# Substitutions in a minibinder against ribosomal protein L17

The target is 50S ribosomal protein L17 from Candidatus Hepatoplasma crinochetorum.

Target sequence: MANKNPAQRQSNVHDFARTERIERNQLTDLIIHEKLVTNHRKAKELQKRMDHLITIAKRDDLHGRREVAKVLRNVKVTVNKKEKTVLQKLFEDIAPKYKDRNGGYTRVLKYGNRKGDNSPISIIIFT

Starting binder sequence: GDDDDDDDQLREILALFAGEPSSLFISLLNALADADLSPSGEELVQRFARRRVERHPDPEAIRAARRFHRIAERRAARRAQ

In silico complex, binder last:
């Protein structure tokens, strides 16, 4: 009775890790390009997570930088002809725009449905 | 009427991506290729993709535009049957 079903346990571990990996990549890409194309369910999930990251970044303290660094990929981007990390872009260029607003930092636009499954195409952008 | 509202929304989305790098252009086209677009919507996307490729003719963008064109032509042929 001590052992769980090994196949079910392995499937659940792989699903969580794969899902987290995809979401981390998408959050990073959204910061890089400031827009992302995905399905509606994923867009709403990313919206919640991005709102949380921006709320942390607005406080701009050391604990917040460490927490966000665990989520975002360590990738370089060019902002105004200057190279910076994605973390720096979030804290220095994106979050300050929202200092006087609580929430609503992104918008999800829906368009049409994918053929065969009726899932709408969604674009998530910063407002 | 109804198609005009969908087309207006599509124009807004295409405008958001007009100046973006090839990776975002390709991502948008792949999503729209899987979508159930009206004939007028397909024409809008084909025109957008043609303009983008003419401005910056990189191989990956050209392949994505050609893929969309082939999909749109197959759908048009099925509608004519």
């Amino acid at each position: 009775m001590a052992n769980k079903n090994p196949a079910q346990r392995q499937s659940n571990v792989h699903d969580f890790a794969r899902t987290e990996r995809i979401e981390r990549n998408q959050l990073t890409d959204l910061i890089i390009h400031e827009k992302l194309v995905t399905n509606h369910r994923k867009a709403k999930e990313l919206q919640k997570r991005m709102d949380h990251l921006i709320t942390i970044a607005k406080r701009d303290d050391l604990h917040g930088r460490r927490e966000v660094a665990k989520v975002l990929r360590n990738v370089k981007v060019t902002v105004n002809k200057k190279e910076k990390t994605v973390l720096q872009k979030l804290f220095e260029d994106i979050a300050p725009k929202y200092k006087d607003r609580n929430g609503g930092y992104t918008r999800v636009l829906k368009y049409g449905n994918r053929k065969g499954d009726n899932s709408p195409i969604s674009i998530i952008i910063f407002t | 009427g109804d198609d005009d509202d969908d087309d207006d929304q599509l124009r807004e989305i295409l405008a958001l991506f007009a100046g973006e790098p090839s990776s975002l252009f390709i991502s948008l086209l792949n999503a729209l290729a899987d979508a159930d677009l009206s004939p007028s919507g397909e024409e809008l996307v084909q025109r957008f993709a043609r303009r983008r490729v003419e401005r910056h003719p990189d191989p990956e963008a050209i392949r994505a535009a050609r893929r969309f064109h082939r999909i749109a032509e197959r759908r048009a042929a099925r509608r004519a049957q």

All structures and binding changes described here are computational predictions, not measurements.

## Step 1: Asp6 to Glu and Leu10 to Tyr

In the binder's first helix, Asp6 grazes target Tyr111 and Leu10 packs against it. With both substitutions installed, the binder is predicted to be far inferior, and the starting sequence remains the working design.

Tyr10 still meets Tyr111, but Glu6 makes no stable contact. Binder Gln9 loses target Lys110 and Tyr111, while binder Ile13, Leu14 and Leu16 gain contacts. This suggests that the helix shifts, although neither substitution can be singled out.

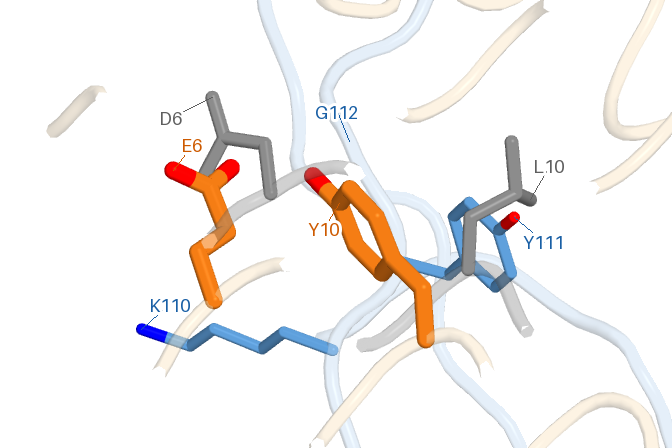
Leu10 to Tyr and Asp6 to Glu beside target Lys110, Tyr111 and Gly112, with old side chains gray, new ones orange and target residues blue. Each close-up shows one of several predicted models, with close polar atoms joined by dashes; only those that persist from model to model count as bonds in the text.

## Step 2: Asp36 to Glu and Arg75 to Glu

Binder loop residue Asp36 forms a backbone hydrogen bond with target Asn113, and Arg75, in the fourth helix, lies near the like-charged target Lys115. The pair is predicted to be neutral for binding and is not retained.

Glu36 trades the hydrogen bond for packing against Lys115, and Glu75 has no lasting contact. Removing the apparent repulsion brings no net benefit here.

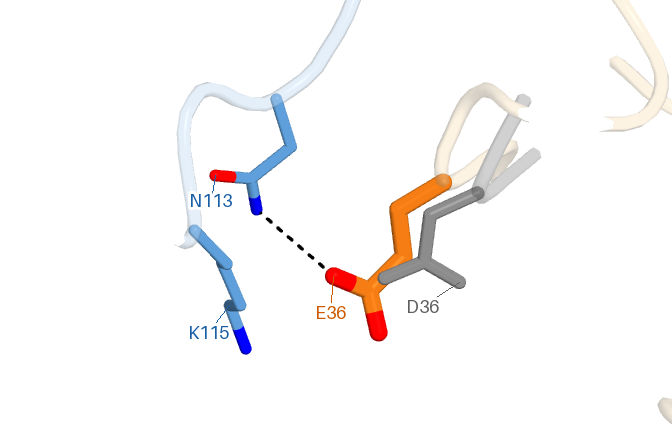
Asp36 to Glu with target Asn113 and Lys115.

## Step 3: Ala35 to Val

Ala35, in the loop after the binder's second helix, rests on target Ile121. If tested, this variant is expected to come out ahead, and it becomes the working design.

Val35 keeps the Ile121 contact and also reaches target Gly112. Glycine has no side chain, so valine's extra methyl groups probably fill open space over the strand.

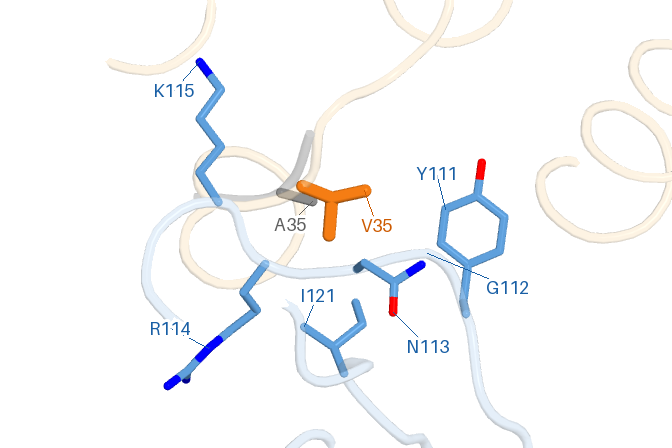
Ala35 to Val with target Tyr111 through Lys115 and Ile121.

## Step 4: Leu10 to Arg and Leu24 to Ala

Binder Leu10 lies against target Tyr111, and Leu24, in the second helix, against target His33. In terms of predicted binding, the pair is a large setback and is discarded.

Arg10 packs on Tyr111 and hydrogen-bonds to its backbone, and Ala24 still touches His33. However, binder Ala31 and Leu32 lose target Ile121, and Gln9 loses Tyr111. The new hydrogen bond apparently cannot compensate for replacing both leucines.

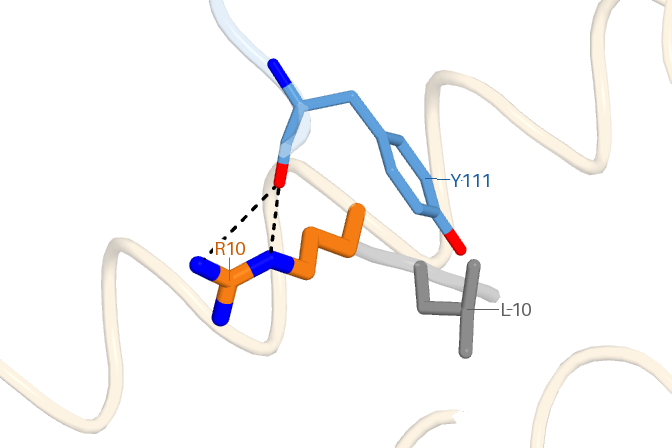
Leu10 to Arg with target Tyr111.

## Step 5: Ser27 to Asp and Asp34 to Asn

In the binder's second helix, Ser27 brushes target Val37, and Asp34 makes a backbone hydrogen bond with target Lys115. The variant's computed binding is on par with that of the working design, which stays unchanged.

Asp27 has no steady partner. Asn34 keeps the hydrogen bond and adds packing on target Arg114, while binder Leu16 gains a backbone hydrogen bond to target Lys35. A bond between backbones needs no side-chain charge, which may explain the tolerance at position 34.

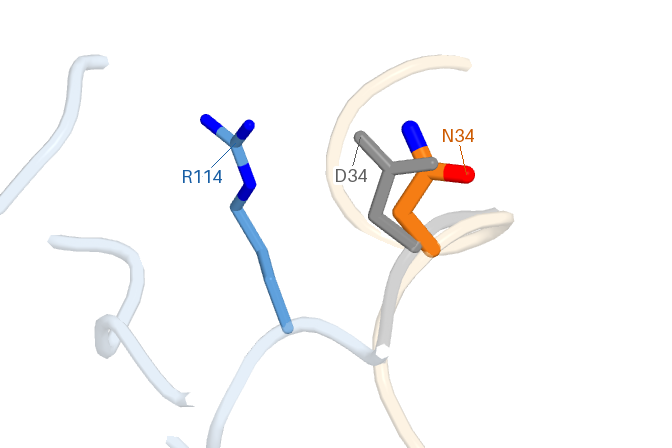
Asp34 to Asn with target Arg114.

## Step 6: Leu28 to Asp

Leu28, in the binder's second helix, packs against target Val37. The variant is predicted to lose much of its affinity and is dropped.

No reliable bound arrangement emerges. The likely cause is that a short, charged side chain both removes hydrophobic packing and is costly to bury against valine.

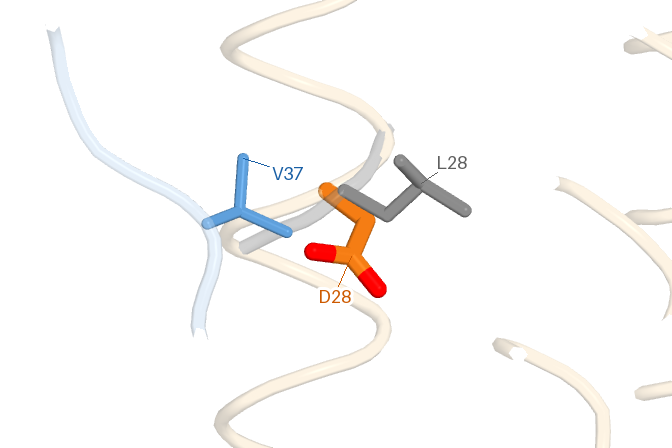
Leu28 to Asp, overlaid on the working design's pose, with target Val37.

## Step 7: Leu24 to Ile

Binder Leu24 contacts His33, on a target helix. With isoleucine installed, the binder is predicted to be inferior, so leucine stays.

Ile24 also touches His33, so the contacts do not explain the loss. Isoleucine branches closer to the backbone and may fit this helical position less well.

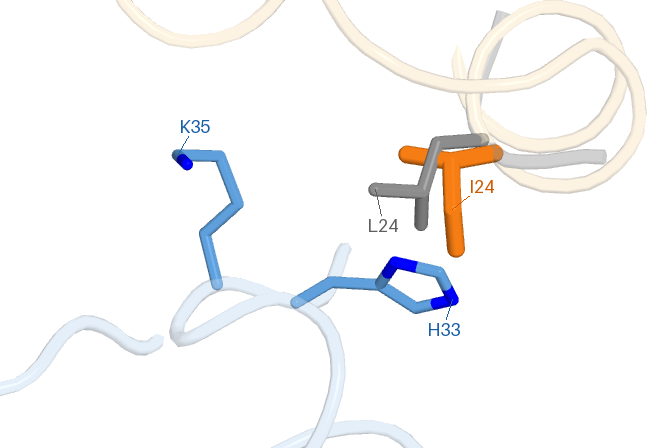
Leu24 to Ile with target His33 and Lys35.

## Step 8: Leu32 to His

Leu32, in the binder's second helix, spans target Tyr111 and Ile121. The substitution is predicted to be highly detrimental to binding and is not kept.

The binder has no dependable docked position. A flat, polar imidazole is probably a poor replacement for leucine between aromatic and aliphatic side chains.

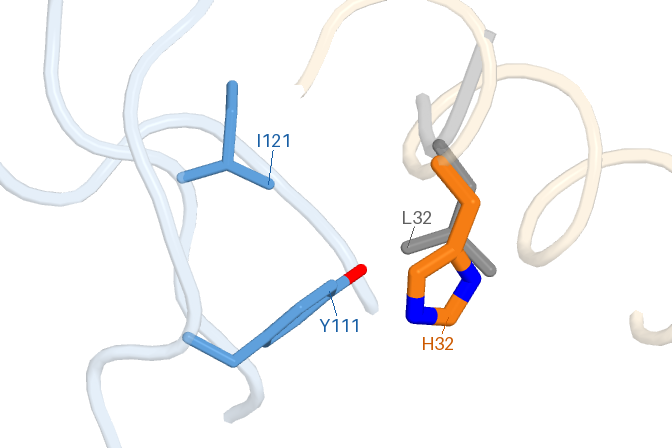
Leu32 to His with target Tyr111 and Ile121.

## Step 9: Arg75 to Phe

Binder Arg75 places a positive charge near target Lys115. If tested, the variant is expected to come out level with the working design, so arginine remains.

Phe75 packs on Lys115 and binder Ala33 gains a backbone hydrogen bond to it, while binder Ala31 loses target Ile121. These changes may cancel, or position 75 may simply contribute little.

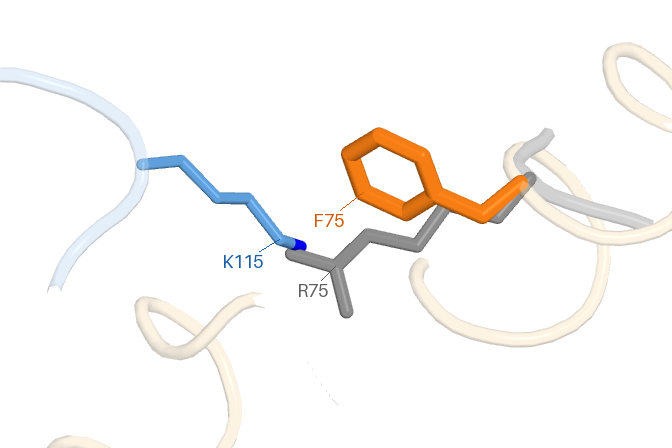
Arg75 to Phe with target Lys115.

## Step 10: Pro21 to Ser

Pro21, in the loop before the binder's second helix, has no persistent target contact. In terms of predicted binding, serine is neither a gain nor a loss, and it is not adopted.

Ser21 only skims target His33, consistent with a position at the edge of the interface.

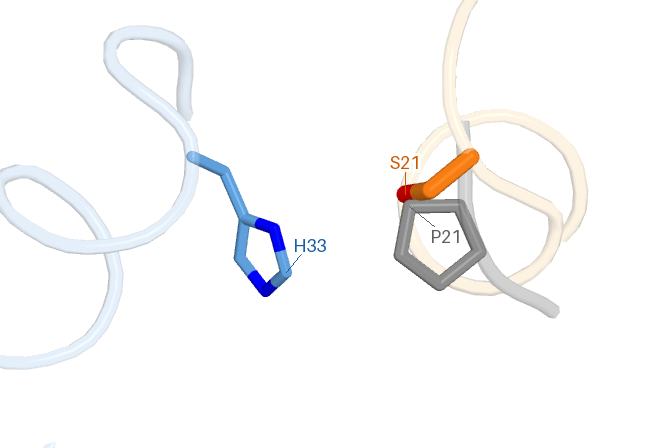
Pro21 to Ser with target His33.

## Step 11: Ala31 to Val and Asp34 to Gln

In the binder's second helix, Ala31 sits against target Ile121, and the Asp34 backbone bonds to target Lys115. The variant's computed binding is much weaker than that of the working design, and it is set aside.

Its placement on the target is uncertain. Crowding by Val31 is plausible, since position 34 accommodates asparagine in step 5, but the two substitutions are not tested separately.

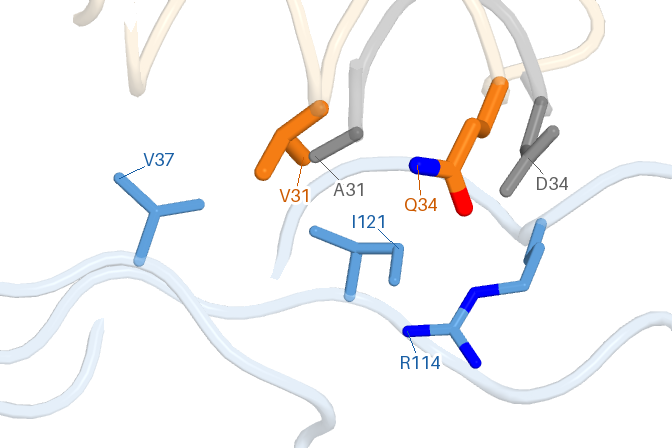
Asp34 to Gln and Ala31 to Val with target Val37, Arg114 and Ile121.

## Step 12: Leu10 to Met and Pro21 to Leu

Binder Leu10 packs on target Tyr111, whereas Pro21 has no regular partner. The variant is predicted to lose affinity sharply and is not carried forward.

No convincing complex emerges. Methionine preserves hydrophobicity, so leucine's shape may matter at position 10, although Leu21 could also be responsible.

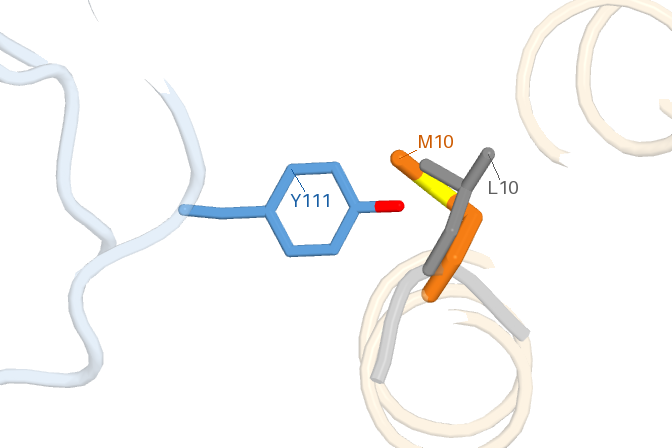
Leu10 to Met with target Tyr111.

## Step 13: Leu10 to Val and Arg75 to Asp

These substitutions alter the binder residues beside target Tyr111 and Lys115, respectively. With both installed, the binder is predicted to be far inferior, and the working design stands.

The bound arrangement is again unresolved. Position 75 accepts other side chains in steps 2 and 9, so suspicion falls on the shorter Val10, though its effect is not isolated.

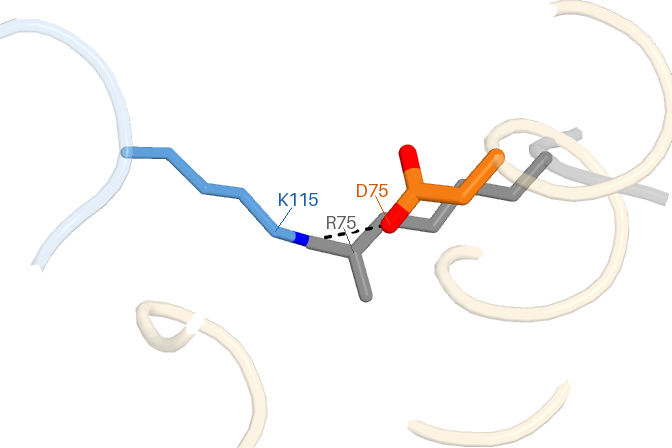
Arg75 to Asp with target Lys115.

## Step 14: Glu20 to Leu

Binder loop residue Glu20 packs against target Lys35 and forms a salt bridge with it. The substitution is predicted to be strongly detrimental to binding, so glutamate stays.

Leu20 preserves the packing but cannot pair with the lysine's charge. The salt bridge therefore appears to be the main contribution of this position.

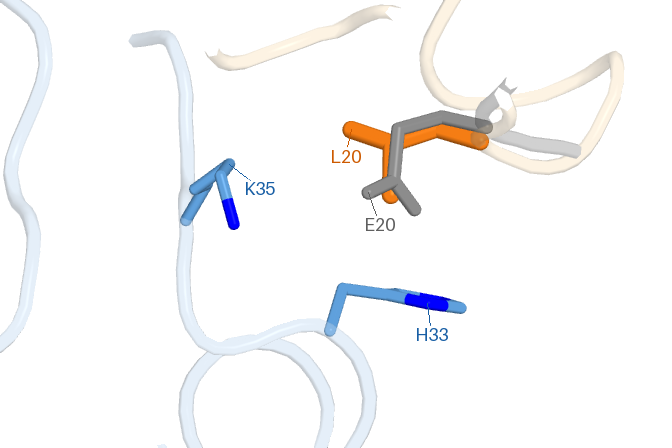
Glu20 to Leu with target His33 and Lys35.

## Step 15: Leu10 to Gln and Leu24 to Phe

Binder Leu10 and Leu24 contact target Tyr111 and His33, respectively. If tested, this variant is expected to fall far behind the working design, and it is discarded.

Gln10 stays on Tyr111, but Phe24 meets target Lys35 instead of His33. Binder Phe17 and Leu28 both lose target Val37, and first-helix contacts rearrange. Either substitution, or both, may be unseating the hydrophobic face.

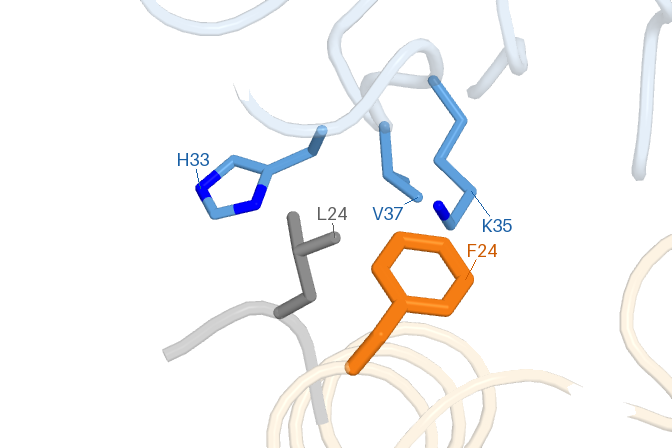
Leu24 to Phe with target His33, Lys35 and Val37.

## Step 16: Gln9 to Phe and Val35 to Arg

Gln9, in the binder's first helix, touches target Tyr111 and hydrogen-bonds to the backbone of target Lys110. Binder Val35 covers target Gly112 and Ile121. In terms of predicted binding, the pair is a major setback and is not retained.

Phe9 keeps the packing but loses the hydrogen bond. Arg35 retains valine's partners and adds packing and a hydrogen bond with Tyr111, while binder Leu32 loses Ile121 and Asp36 loses target Asn113. Arginine may suit this partly nonpolar site poorly, but Phe9 could contribute as well.

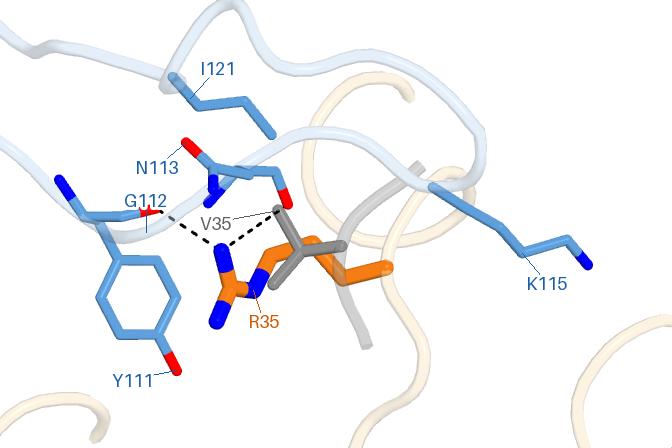
Val35 to Arg with target Tyr111, Gly112, Asn113, Lys115 and Ile121.

## Step 17: Glu20 to Tyr and Asp34 to Glu

Binder Glu20 pairs with target Lys35, and Asp34 bonds through its backbone to target Lys115. The variant's computed binding is weaker than that of the working design, which is kept.

Tyr20 makes no steady contact, whereas Glu34 preserves the backbone bond and packs on target Arg114. As in step 14, the missing salt bridge is the likely cause.

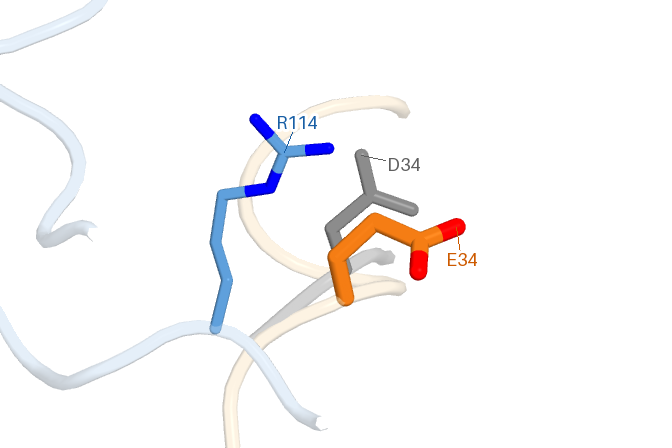
Asp34 to Glu with target Arg114.

## Step 18: Asp6 to Arg and Ser23 to Leu

Binder Asp6 grazes target Tyr111, and Ser23, early in the second helix, grazes target His33. The variant is predicted to gain affinity and becomes the working design.

Both new side chains remain marginal, and binder Leu32 and Asp36 lose their respective contacts with target Ile121 and Asn113. The contacts thus do not explain the gain. Arginine and leucine favor helices more than the residues they replace, which may help, but neither can be credited alone.

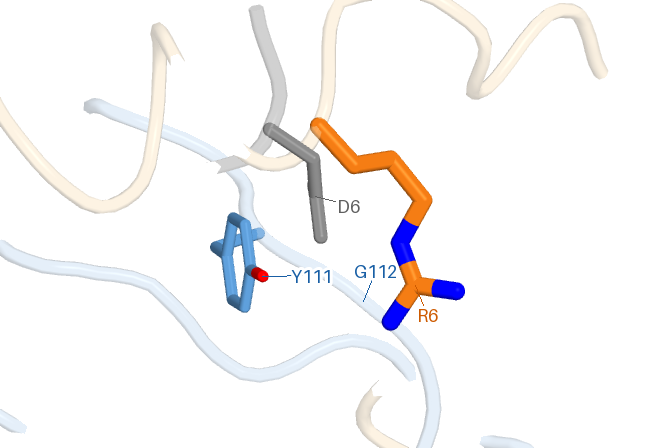
Asp6 to Arg with target Tyr111 and Gly112.

## Step 19: Gln9 to Arg and Leu16 to Ile

In the binder's first helix, Gln9 now only packs on target Tyr111, and Leu16 rests on target Ile125. With both substitutions installed, the binder is predicted to be equivalent, and they are not adopted.

Arg9 keeps Tyr111 and hydrogen-bonds to the target Lys110 backbone, but approaches the like-charged target Arg107. Ile16 keeps Ile125 and adds packing and a backbone hydrogen bond with target Lys35. The repulsion may offset the added contacts.

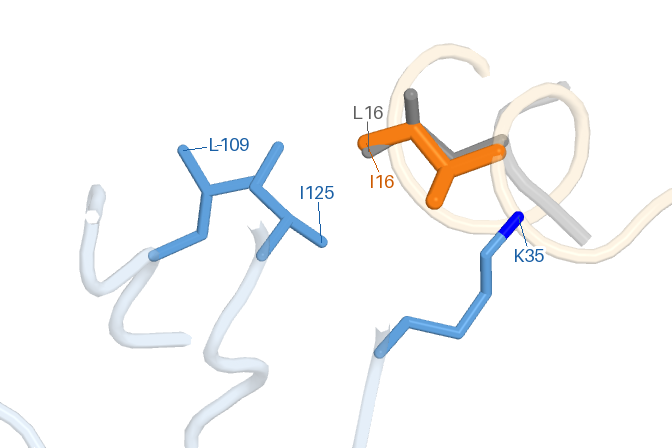
Leu16 to Ile with target Lys35, Leu109 and Ile125.

## The final design and what the target favors

The best design overall comes from step 18 and carries Asp6 to Arg, Ser23 to Leu and Ala35 to Val. It is predicted to bind better than the starting design, through a confidently modelled interface.

Final sequence: GDDDDRDDQLREILALFAGEPSLLFISLLNALADVDLSPSGEELVQRFARRRVERHPDPEAIRAARRFHRIAERRAARRAQ

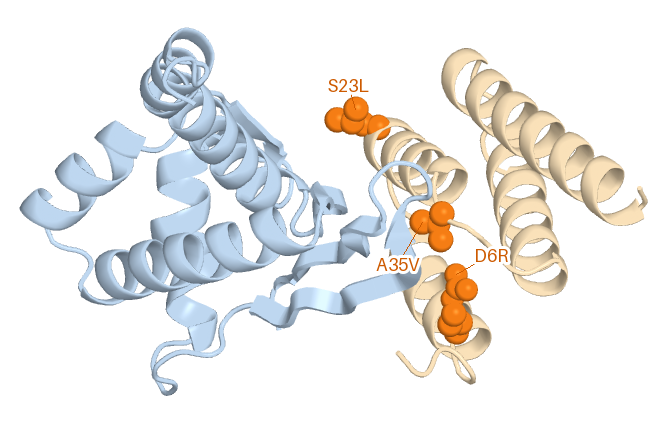
The final complex, with the target pale blue, the binder pale orange and side chains that differ from the start as orange spheres.

The predictions favor a closely fitted hydrophobic face over the target's strands. Binder Leu10, Ile13, Leu32 and Leu37 gather around target Tyr111, Phe17 and Leu28 cover target Val37, and Leu16 meets target Ile125. Leucine is preferred at binder positions 24, 28 and 32, and probably at 10, where every replacement fares poorly but always alongside another substitution. Beside target Ile121, valine is favored over alanine at position 35, while alanine is the safer choice at 31.

Among polar contacts, the predictions favor glutamate at binder position 20 to pair with target Lys35. The final model also has a salt bridge from binder Glu12 to target Arg107, whose importance is untested. Arg6 and Leu23 are favored as a pair, and binder positions 21, 27, 34, 36 and 75 tolerate at least some change.

The predictions argue against charged or polar side chains in the hydrophobic patch, against removing the charge at position 20, and against assuming that similar hydrophobic residues are interchangeable. Extra hydrogen bonds alone are a poor guide to predicted binding on this target.